Nanobody mutations at the surface of a Halieaceae VOC domain protein

The starting design is a 122-residue nanobody that sits on its target, a VOC domain-containing protein from Halieaceae, mainly through its CDR3 loop, with support from CDR1 and CDR2. All structures and binding effects described here are computed predictions, not experimental results.

Target sequence: MVTGFERIIISVPEIGEAADEYRSLIGVEPFPAELSDAGKVLWFDLGNTVVQLQRGSIGEAAITGIVFSVPGGEGDSGPVANQKDLDLHLSDGAALVPFRREQSQVPGLRVDHLVLRTADAQGCIDLFGGRLGIRLALDKTVPEWGGRMLFFRTGQLTLEIIASDEIEQDVFWGIAYQCGDIELTAKRLLASGVALSEIRDGRKPGTRVATVKSHCLGLPTLLIEAAT

Starting nanobody: DVQLVESGGGSVQAGGSLRLSCAASGRFFKDLAIAWFRQAPGKEREFVVAIVVFSGGTSYADSVKGRFTISVDNAKDTVYLQMNSLKPEDTAVYYCAAIDAPFMGLGQYDYWGLGTQVTVSS

This is the structural model for those sequences.
């Protein structure tokens, strides 16, 4: 059913300020749009998904939702009811058609994965795997958390779920951006005033990573170079 | 950006106790995994203990299990390391380190304090 991640929704207190940060981080100009439910938004097109900035009601940025892609003409567009109070939707891509344009901008970042924390790993399996049909690519216990990690993969993007009984509510938590050449990307980012950690080996063999220390809206943010 | 400030170091006789503190700022405390590392003169920095703030999950190096206890004070955004039964070989500069918890993995940390000296006399 679900074929990918159409949009990742980030709610921010001030759209203009958040967009300035993300212009520097992502390295592309956003497109304005107006949605019936969210009002005025900005879309950063990363190719494999769109990051949607919208005004939120709290004083901090938060990843608040996902719009999943479904095949056109299926009639399944709309909100996904869930017991986790997550802002989830299905869409056939019609909203993006007027704003799709040539991909002539400098090769940029893609979204590698999005992190959700949960108290209810089985509920996530039932929702994302069972109801939405997203492939469960990994399910393992992580002793250092006293909990469980699940990977739901579709499109070219992974929903990584970190589960622990001590979590009080399900919340999207962090985002990882994929680059083609982390050293070249780090050079661009430093020239734009974006702070990064040292480049280090990633969790997956052959990957390299750096933590994004500024221009990340205060969200846990990783830069990752995939293994070649 | 995350800032980490260690305190509580000092000198103590073997068998004694100290409590180190690591105050964190600049990021939501519960988004962090926080660790203590130590470095003795002429030696490589070594892992001591870590805690994942949101879950309370801990990992201890074998050399300190049963003697050291890590804890958190969420109201003060502070991690404590209670060090009991101290030995001369525990003498080192102790560093607080942090990483965003969703991205922890290989024991590599992105944020570091300046360290606090612990000296254990025989």
């Amino acid at each position: 059913m679900v074929t990918g991640f159409e949009r990742i929704i980030i709610s921010v207190p001030e759209i203009g300020e958040a967009a300035d940060e993300y212009r520097s981080l992502i390295g592309v100009e956003p497109f304005p749009a107006e949605l019936s439910d969210a009002g005025k938004v900005l879309w950063f097109d990363l190719g494999n998904t769109v990051v949607q900035l919208q005004r939120g009601s709290i004083g901090e940025a938060a990843i608040t939702g996902i719009v999943f892609s479904v095949p056109g003409g299926e009639g399944d567009s709309g909100p996904v009811a869930n017991q986790k109070d997550l802002d989830l939707h299905l869409s056939d891509g019609a909203a993006l058609v007027p704003f799709r344009r040539e991909q002539s901008q400098v090769p940029g970042l893609r979204v590698d994965h999005l992190v959700l924390r949960t108290a209810d790993a089985q509920g996530c399996i039932d929702l994302f795997g069972g109801r939405l049909g997203i492939r469960l690519a990994l399910d393992k216990t992580v002793p250092e958390w006293g909990g469980r990690m699940l990977f739901f993969r579709t499109g070219q993007l992974t929903l990584e779920i970190i589960a622990s009984d001590e979590i009080e509510q399900d919340v999207f938590w962090g985002i990882a951006y994929q680059c083609g050449d982390i050293e070249l990307t780090a050079k661009r980012l430093l020239a734009s005033g974006v702070a990064l950690s040292e480049i280090r080996d990633g969790r997956k063999p052959g990957t390299r990573v750096a933590t994004v220390k500024s221009h990340c809206l205060g969200l846990p943010t990783l830069l990752i170079e995939a293994a070649t | 950006d995350v800032q980490l400030v260690e305190s509580g170091g000092g000198s103590v006789q073997a068998g004694g106790s100290l409590r180190l503190s690591c105050a964190a700022s600049g990021r939501f405390f519960k988004d962090l995994a926080i660790a203590w590392f130590r470095q003795a003169p002429g030696k490589e920095r070594e892992f001591v203990v870590a805690i994942v703030v949101f879950s309370g999950g801990t990992s201890y190096a074998d050399s300190v299990k049963g003697r050291f206890t890590i804890s958190v004070d969420n109201a003060k955004d502070t991690v404590y390391l209670q060090m009991n039964s101290l030995k001369p070989e525990d003498t080192a500069v102790y560093y607080c380190a942090a990483i965003d918890a969703p991205f922890m993995g290989l024991g590599q940390y992105d944020y570091w304090g300046l360290g606090t000296q612990v000296t254990v006399s025989s």

Numbering is sequential along each chain, not an antibody scheme. Nanobody Pro102 and Phe103 lie against a largely hydrophobic target surface that includes Val115, Trp173, Pro220 and Leu222. Nearby, nanobody Val52 and Met104 rest on target Trp145. Salt bridges join nanobody Asp31 to target Arg117 and nanobody Asp110 to target Arg200. Each design is compared with the parent sequence, the best one so far.

Design 1. The nanobody receives tyrosine in place of Gly57, serine in place of Met104 and phenylalanine in place of Leu106. Gly57 in CDR2 grazes target Glu144, while in CDR3 Met104 rests on target Trp145 and Leu106 brushes target Gly202 and Arg203. Predicted binding is much weaker, and no reliable pose emerges. Losing the methionine's hydrophobic contact may contribute, but the mutations cannot be separated.

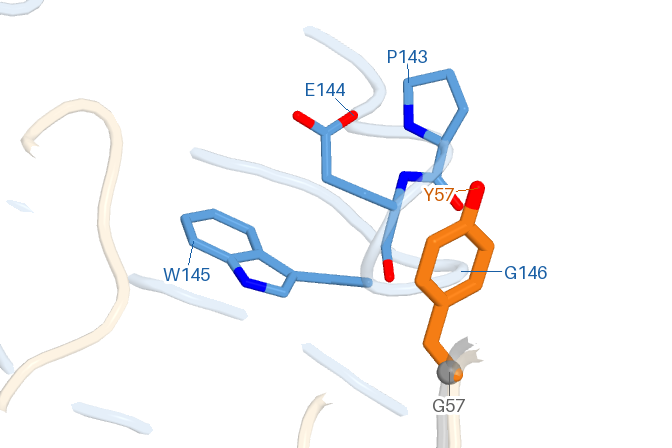
Tyrosine in place of Gly57, overlaid on the parent's pose near target Glu144 and Trp145, with the old side chain gray, the new one orange and target residues blue. Throughout, dashed lines are the polar contacts of just the one model drawn; the text goes by what most predictions agree on, which may be fewer bonds.

Design 2. Glutamate goes in place of Asp110, the CDR3 residue that pairs with target Arg200 and hydrogen-bonds to Ser197, Thr211 and Lys213. The result is weaker predicted binding. Glutamate keeps most of these interactions and adds a salt bridge to target Lys213, so lost polar contacts hardly explain it. The longer side chain may shift the loop, since nanobody Phe103 leaves target Val115.

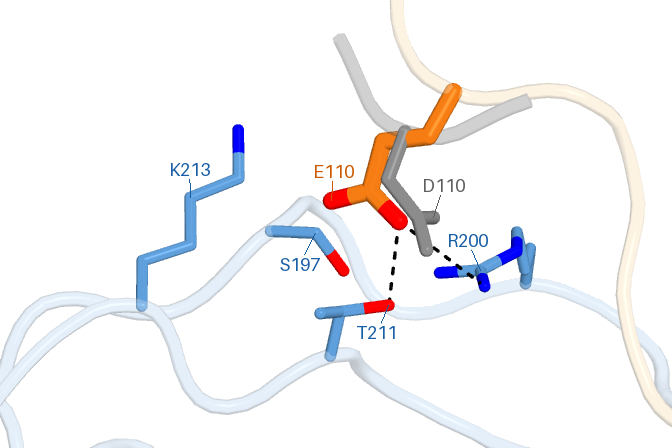
Glutamate in place of Asp110, with target Ser197, Arg200, Thr211 and Lys213.

Design 3. This design has methionine in place of Val52, which leans on target Trp145 from CDR2, and tryptophan in place of Ile99, at the fringe of target Arg200. Predicted binding falls sharply, leaving no dependable placement. Both replacements are larger, and either might crowd the binding loops.

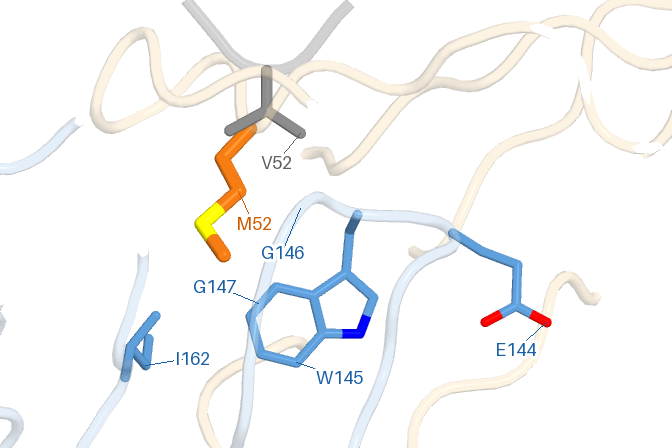
Methionine in place of Val52, near target Trp145 and Ile162.

Design 4. Aspartate goes in place of Gly56, arginine in place of Phe103 and leucine in place of Asp110. Gly56 makes no lasting contact, Phe103 nestles among target Val115, Ile175, Pro220 and Leu222, and Asp110 pairs with target Arg200. Binding is predicted to be far weaker, with the pose uncertain. Putting a charge on a hydrophobic surface and removing one from a polar site are both plausible causes.

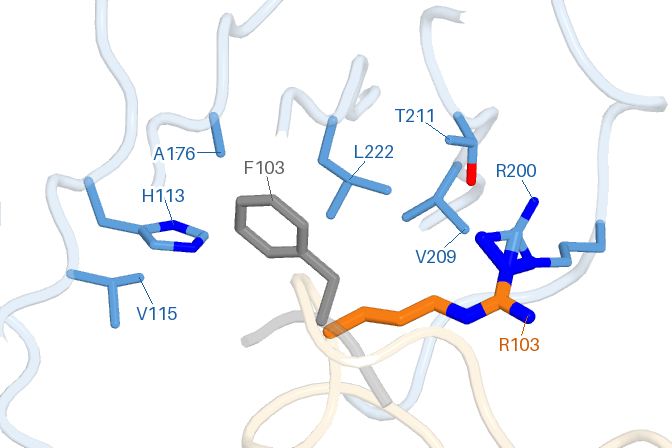
Arginine in place of Phe103, near target His113, Val115 and Leu222.

Design 5. The only mutation is alanine in place of Gly107, a CDR3 residue without a consistent target contact. Predicted binding is stronger, and this becomes the parent sequence. Ala107 meets target Val209 and Leu222, and the backbone of nanobody residues 106 to 108 now hydrogen-bonds to target Arg203 and Arg200. The methyl group probably fills a small hydrophobic space while making the loop less flexible.

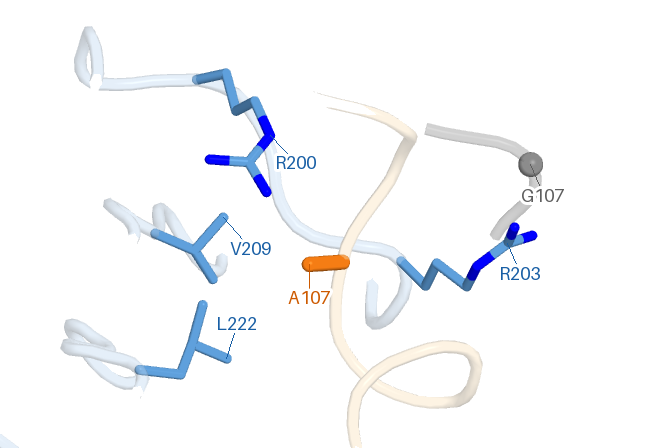
Alanine in place of Gly107, with the parent overlaid on the new pose beside target Arg200, Arg203, Val209 and Leu222.

Design 6. Here we have asparagine in place of Ser55, tyrosine in place of Thr58 and threonine in place of Pro102. In CDR2, Ser55 hydrogen-bonds to the backbone of target Trp145 and Thr58 skims target Pro143 and Glu144; in CDR3, Pro102 lies against target Val115, Trp173 and Pro220. Predicted binding is much weaker. Asn55 keeps the hydrogen bond and Tyr58 adds a backbone one to target Glu144, but Thr102 loses target Pro220. Giving up proline's rigid ring is a possible cause, though it is not tested alone.

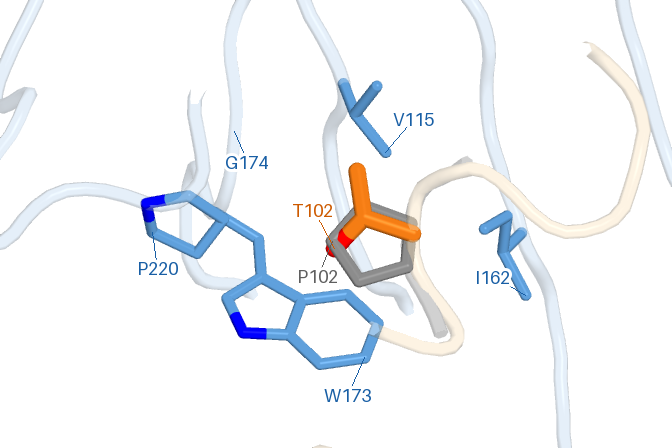
Threonine in place of Pro102, with target Val115, Trp173 and Pro220.

Design 7. CDR3 takes arginine in place of Leu106 and valine in place of Ala107. Both original residues contact target Leu222 and hydrogen-bond through their backbones to target Arg203. A large drop in predicted binding follows. Neither new residue holds on to the target, and nanobody Pro102 and Phe103 also lose some packing. Arginine may be repelled by target Arg203, or branched valine may not fit where alanine does.

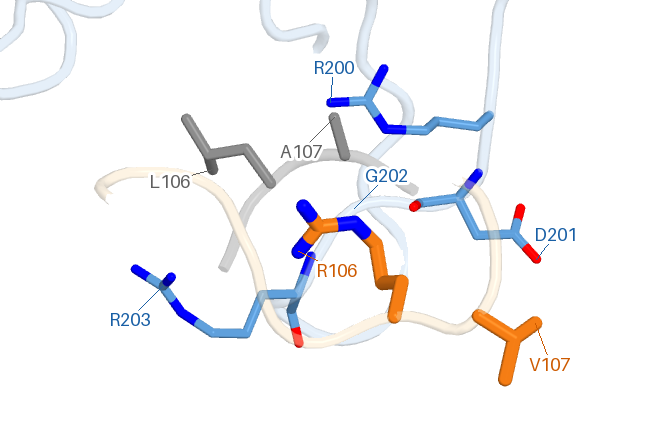
Arginine in place of Leu106 and valine in place of Ala107, with the parent overlaid on the new pose near target Arg200 and Arg203.

Design 8. Glycine goes in place of Gln108, which lies against target Arg203 and makes a backbone hydrogen bond to target Arg200. Predicted binding is essentially unchanged, so the parent sequence stays. The hydrogen bond survives without the side chain, suggesting that this CDR3 position contributes mostly through its backbone.

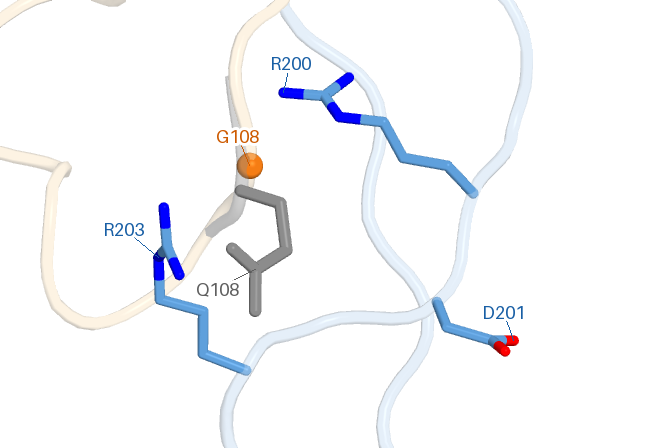
Glycine in place of Gln108, beside target Arg200 and Arg203.

Design 9. The mutations are valine in place of Lys30, tyrosine in place of Ser59 and tyrosine in place of Leu106, one in each CDR. Lys30 grazes target Trp173, Ser59 touches target Glu144, and Leu106 sits against target His113 and Leu222. The design has far weaker predicted binding and no trustworthy pose. Tyrosine could be too large at 106, as phenylalanine may be in design 1, but both come with other mutations.

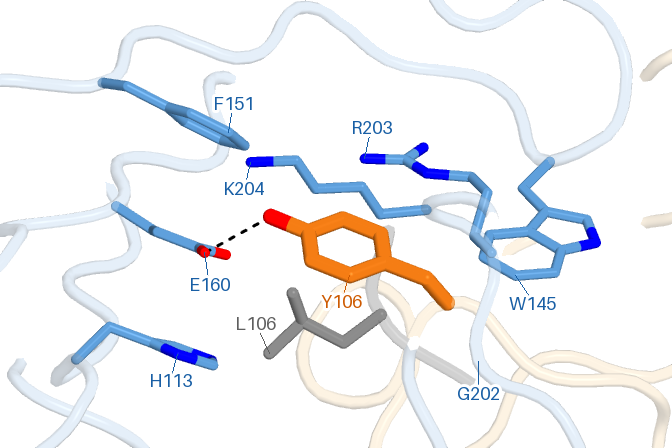
Tyrosine in place of Leu106, near target His113, Glu160 and Arg203.

Design 10. Tyrosine goes in place of Gly105, which only brushes target Arg203 from CDR3. Predicted binding stays about level, and the mutation is not kept. The ring reaches target Val142, Trp145 and Met149, and the residue hydrogen-bonds to target Glu144. Those gains may be offset as nanobody Ala107 leaves target Leu222 and nanobody Gln108 leaves target Arg203.

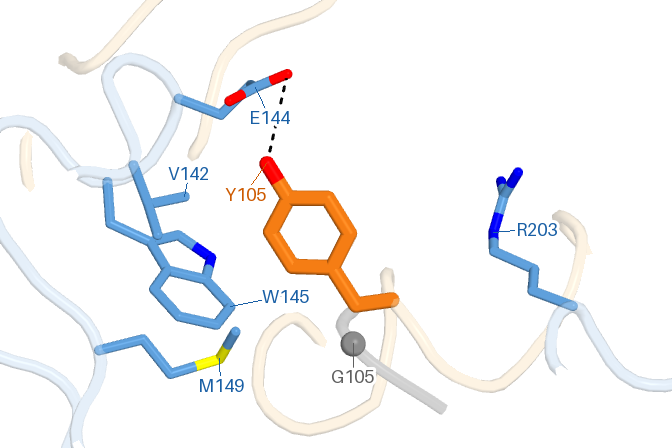
Tyrosine in place of Gly105, with target Val142, Glu144, Trp145 and Met149.

Design 11. This design puts threonine in place of Met104, whose side chain rests on target Trp145 and whose backbone now hydrogen-bonds to target Arg203. That alone makes predicted binding much weaker, with no reliable pose. Threonine is short, polar and branched next to the backbone, so it probably cannot cover the tryptophan as a longer hydrophobic side chain can.

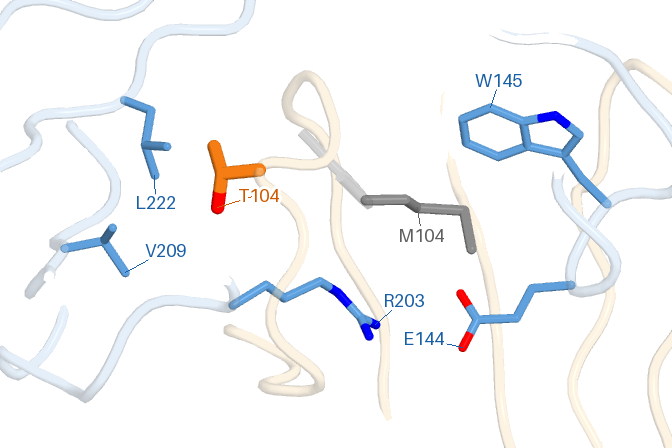
Threonine in place of Met104, overlaid on the parent's pose near target Trp145 and Arg203.

Design 12. The nanobody gets lysine in place of Val52, methionine in place of Asp100 and tyrosine in place of Asp110. The original residues contact target Trp145, Pro220 and Arg200, respectively. Predicted binding weakens greatly. The nanobody adopts a different pose, with Lys52 pairing with target Glu166 and Met100 against target Ile162 and Trp173. These contacts apparently cannot replace the original arrangement, including the lost salt bridge to target Arg200.

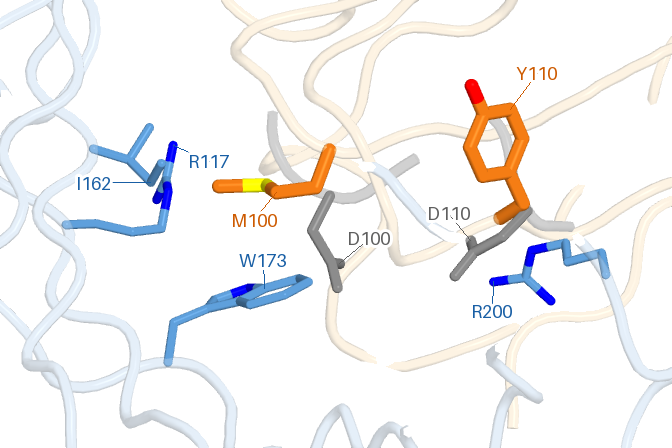
Tyrosine in place of Asp110 and methionine in place of Asp100, with the parent overlaid on the new pose near target Arg117, Ile162, Trp173 and Arg200.

Design 13. Lysine goes in place of Arg27, tyrosine in place of Phe103 and proline in place of Tyr111. Arg27 in CDR1 skims target Leu219 and Pro220, Phe103 occupies the hydrophobic site by target Ile175 and Leu222, and Tyr111 lies on target Lys213. Binding is predicted to be far weaker, and the placement is uncertain. The added hydroxyl at 103 may lack room or a partner, or proline may distort the end of CDR3.

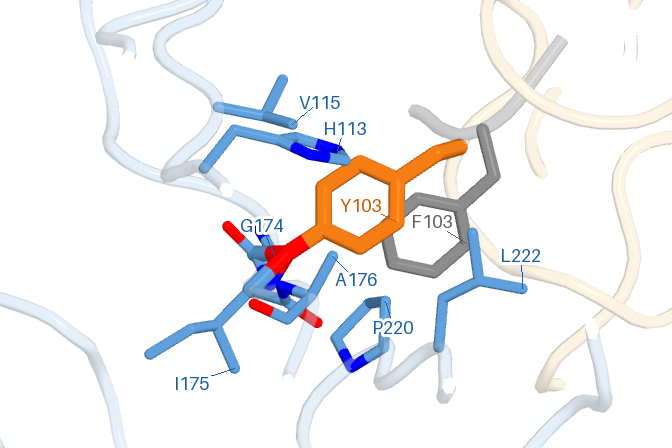
Tyrosine in place of Phe103, near target Ile175, Pro220 and Leu222.

Design 14. CDR3 takes leucine in place of Met104, which rests on target Trp145, and histidine in place of Leu106, which contacts target His113 and Leu222. Predicted binding comes out stronger, and both mutations enter the parent sequence. Leu104 preserves the tryptophan contact, while His106 hydrogen-bonds to target His113 and Glu160, and both keep their backbone bonds to target Arg203. Supplying partners for those polar target residues is an attractive explanation, although leucine may also contribute.

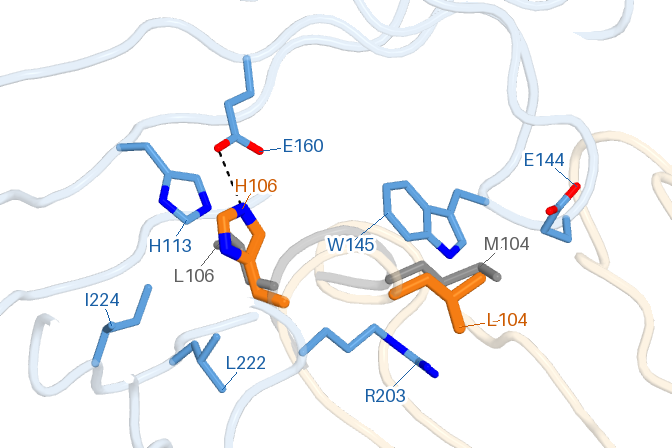
Histidine in place of Leu106 and leucine in place of Met104, with target His113, Trp145, Glu160 and Arg203.

Design 15. Tyrosine goes in place of Lys30, at the edge of target Trp173, and lysine in place of Ser55, now only loosely near target Gly146, Ser164 and Glu166. The pair gives weaker predicted binding. Tyr30 meets target Arg117 and Lys55 meets target Ser164, but nanobody Val52 and Phe54 leave target Gly146. A less favorable seating of CDR2 may outweigh the new contacts.

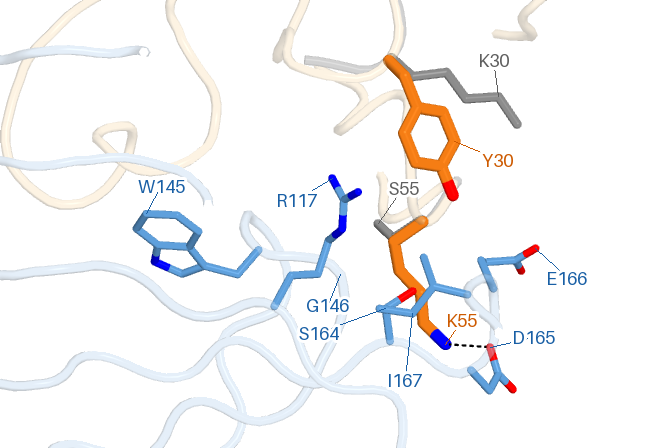
Lysine in place of Ser55 and tyrosine in place of Lys30, near target Arg117, Gly146 and Ser164.

Design 16. This design has threonine in place of Asp31 and threonine in place of Ser55. Asp31 pairs with target Arg117 and hydrogen-bonds to target Trp173, whereas Ser55 just skirts target Gly146, Ser164 and Glu166. Predicted binding is weaker. Thr31 loses both polar interactions, a likely cost. Yet nanobody Phe54 also gains contact with target Arg117, as it does whenever Ser55 is replaced, so a CDR2 shift may share responsibility.

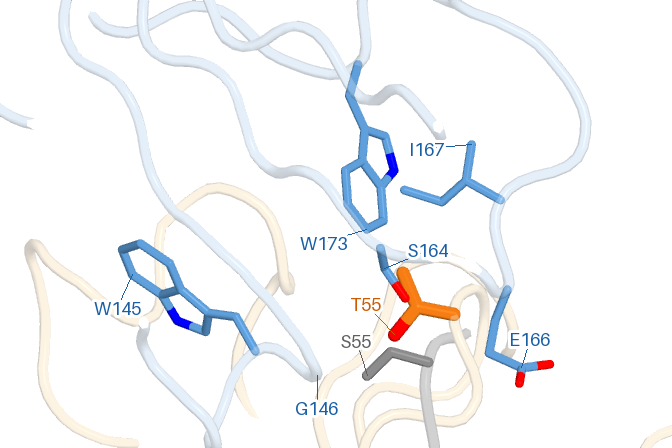
Threonine in place of Ser55, near target Trp145, Ser164 and Glu166.

Design 17. Glycine goes in place of Val53, tyrosine in place of Gly105 and proline in place of Tyr109. Val53 has no lasting target contact, Gly105 brushes target Trp145 and Arg203, and Tyr109 grazes target Arg200 and Arg203. Predicted binding is stronger, and all three are kept. Tyr105 lies against target Val142, Trp145, Met149 and Ile162. Nanobody Phe54 gains target Ile162 and Ser164, and nanobody Ser55 recovers its hydrogen bond to the backbone of target Trp145. Tyr105 alone made little difference in design 10, so it may need the newer parent or loop reshaping by Gly53 and Pro109, which themselves make almost no contact.

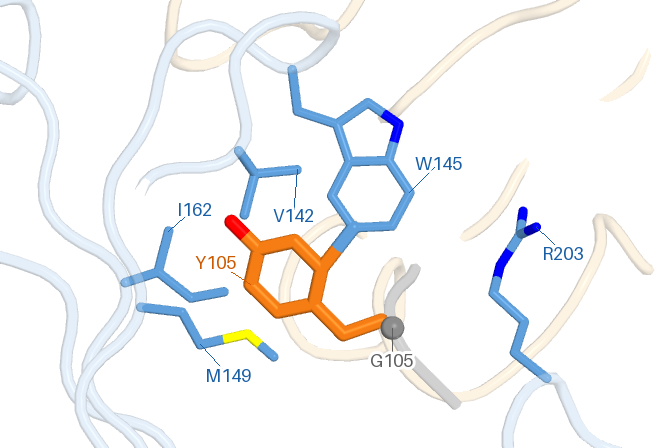
Tyrosine in place of Gly105, with target Val142, Trp145, Met149 and Ile162.

Design 17 is the best overall, with a confidently modelled interface and much stronger predicted binding than the start. It carries Gly53, Leu104, Tyr105, His106, Ala107 and Pro109.

Final nanobody: DVQLVESGGGSVQAGGSLRLSCAASGRFFKDLAIAWFRQAPGKEREFVVAIVGFSGGTSYADSVKGRFTISVDNAKDTVYLQMNSLKPEDTAVYYCAAIDAPFLYHAQPDYWGLGTQVTVSS

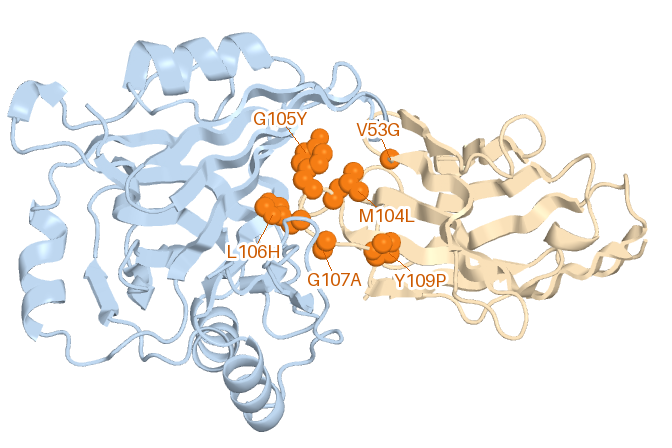
The final complex, with the target pale blue, the nanobody pale orange and the side chains that differ from the start as orange spheres.

The predictions favor a CDR3 that matches its chemistry to each part of this target. Nanobody Pro102 and Phe103 cover the hydrophobic surface around target Trp173, Pro220 and Leu222, with Phe54 reaching Trp173 from CDR2. Target Trp145 suits leucine or methionine at nanobody position 104, flanked by Val52 and, in the final combination, Tyr105. Histidine at 106 complements target His113 and Glu160, while alanine at 107 appears to help the backbone engage target Arg203 and Arg200. Aspartates at nanobody positions 31 and 110 answer target Arg117 and Arg200, and the side chain at 108 seems dispensable.

The clearest things to avoid are threonine at 104 and the longer glutamate at 110. Replacing nanobody Asp31, Val52, Ser55, Pro102 or Phe103, or putting arginine or a larger aromatic at 106, also accompanies weaker predicted binding, though only in combinations that leave the individual causes open.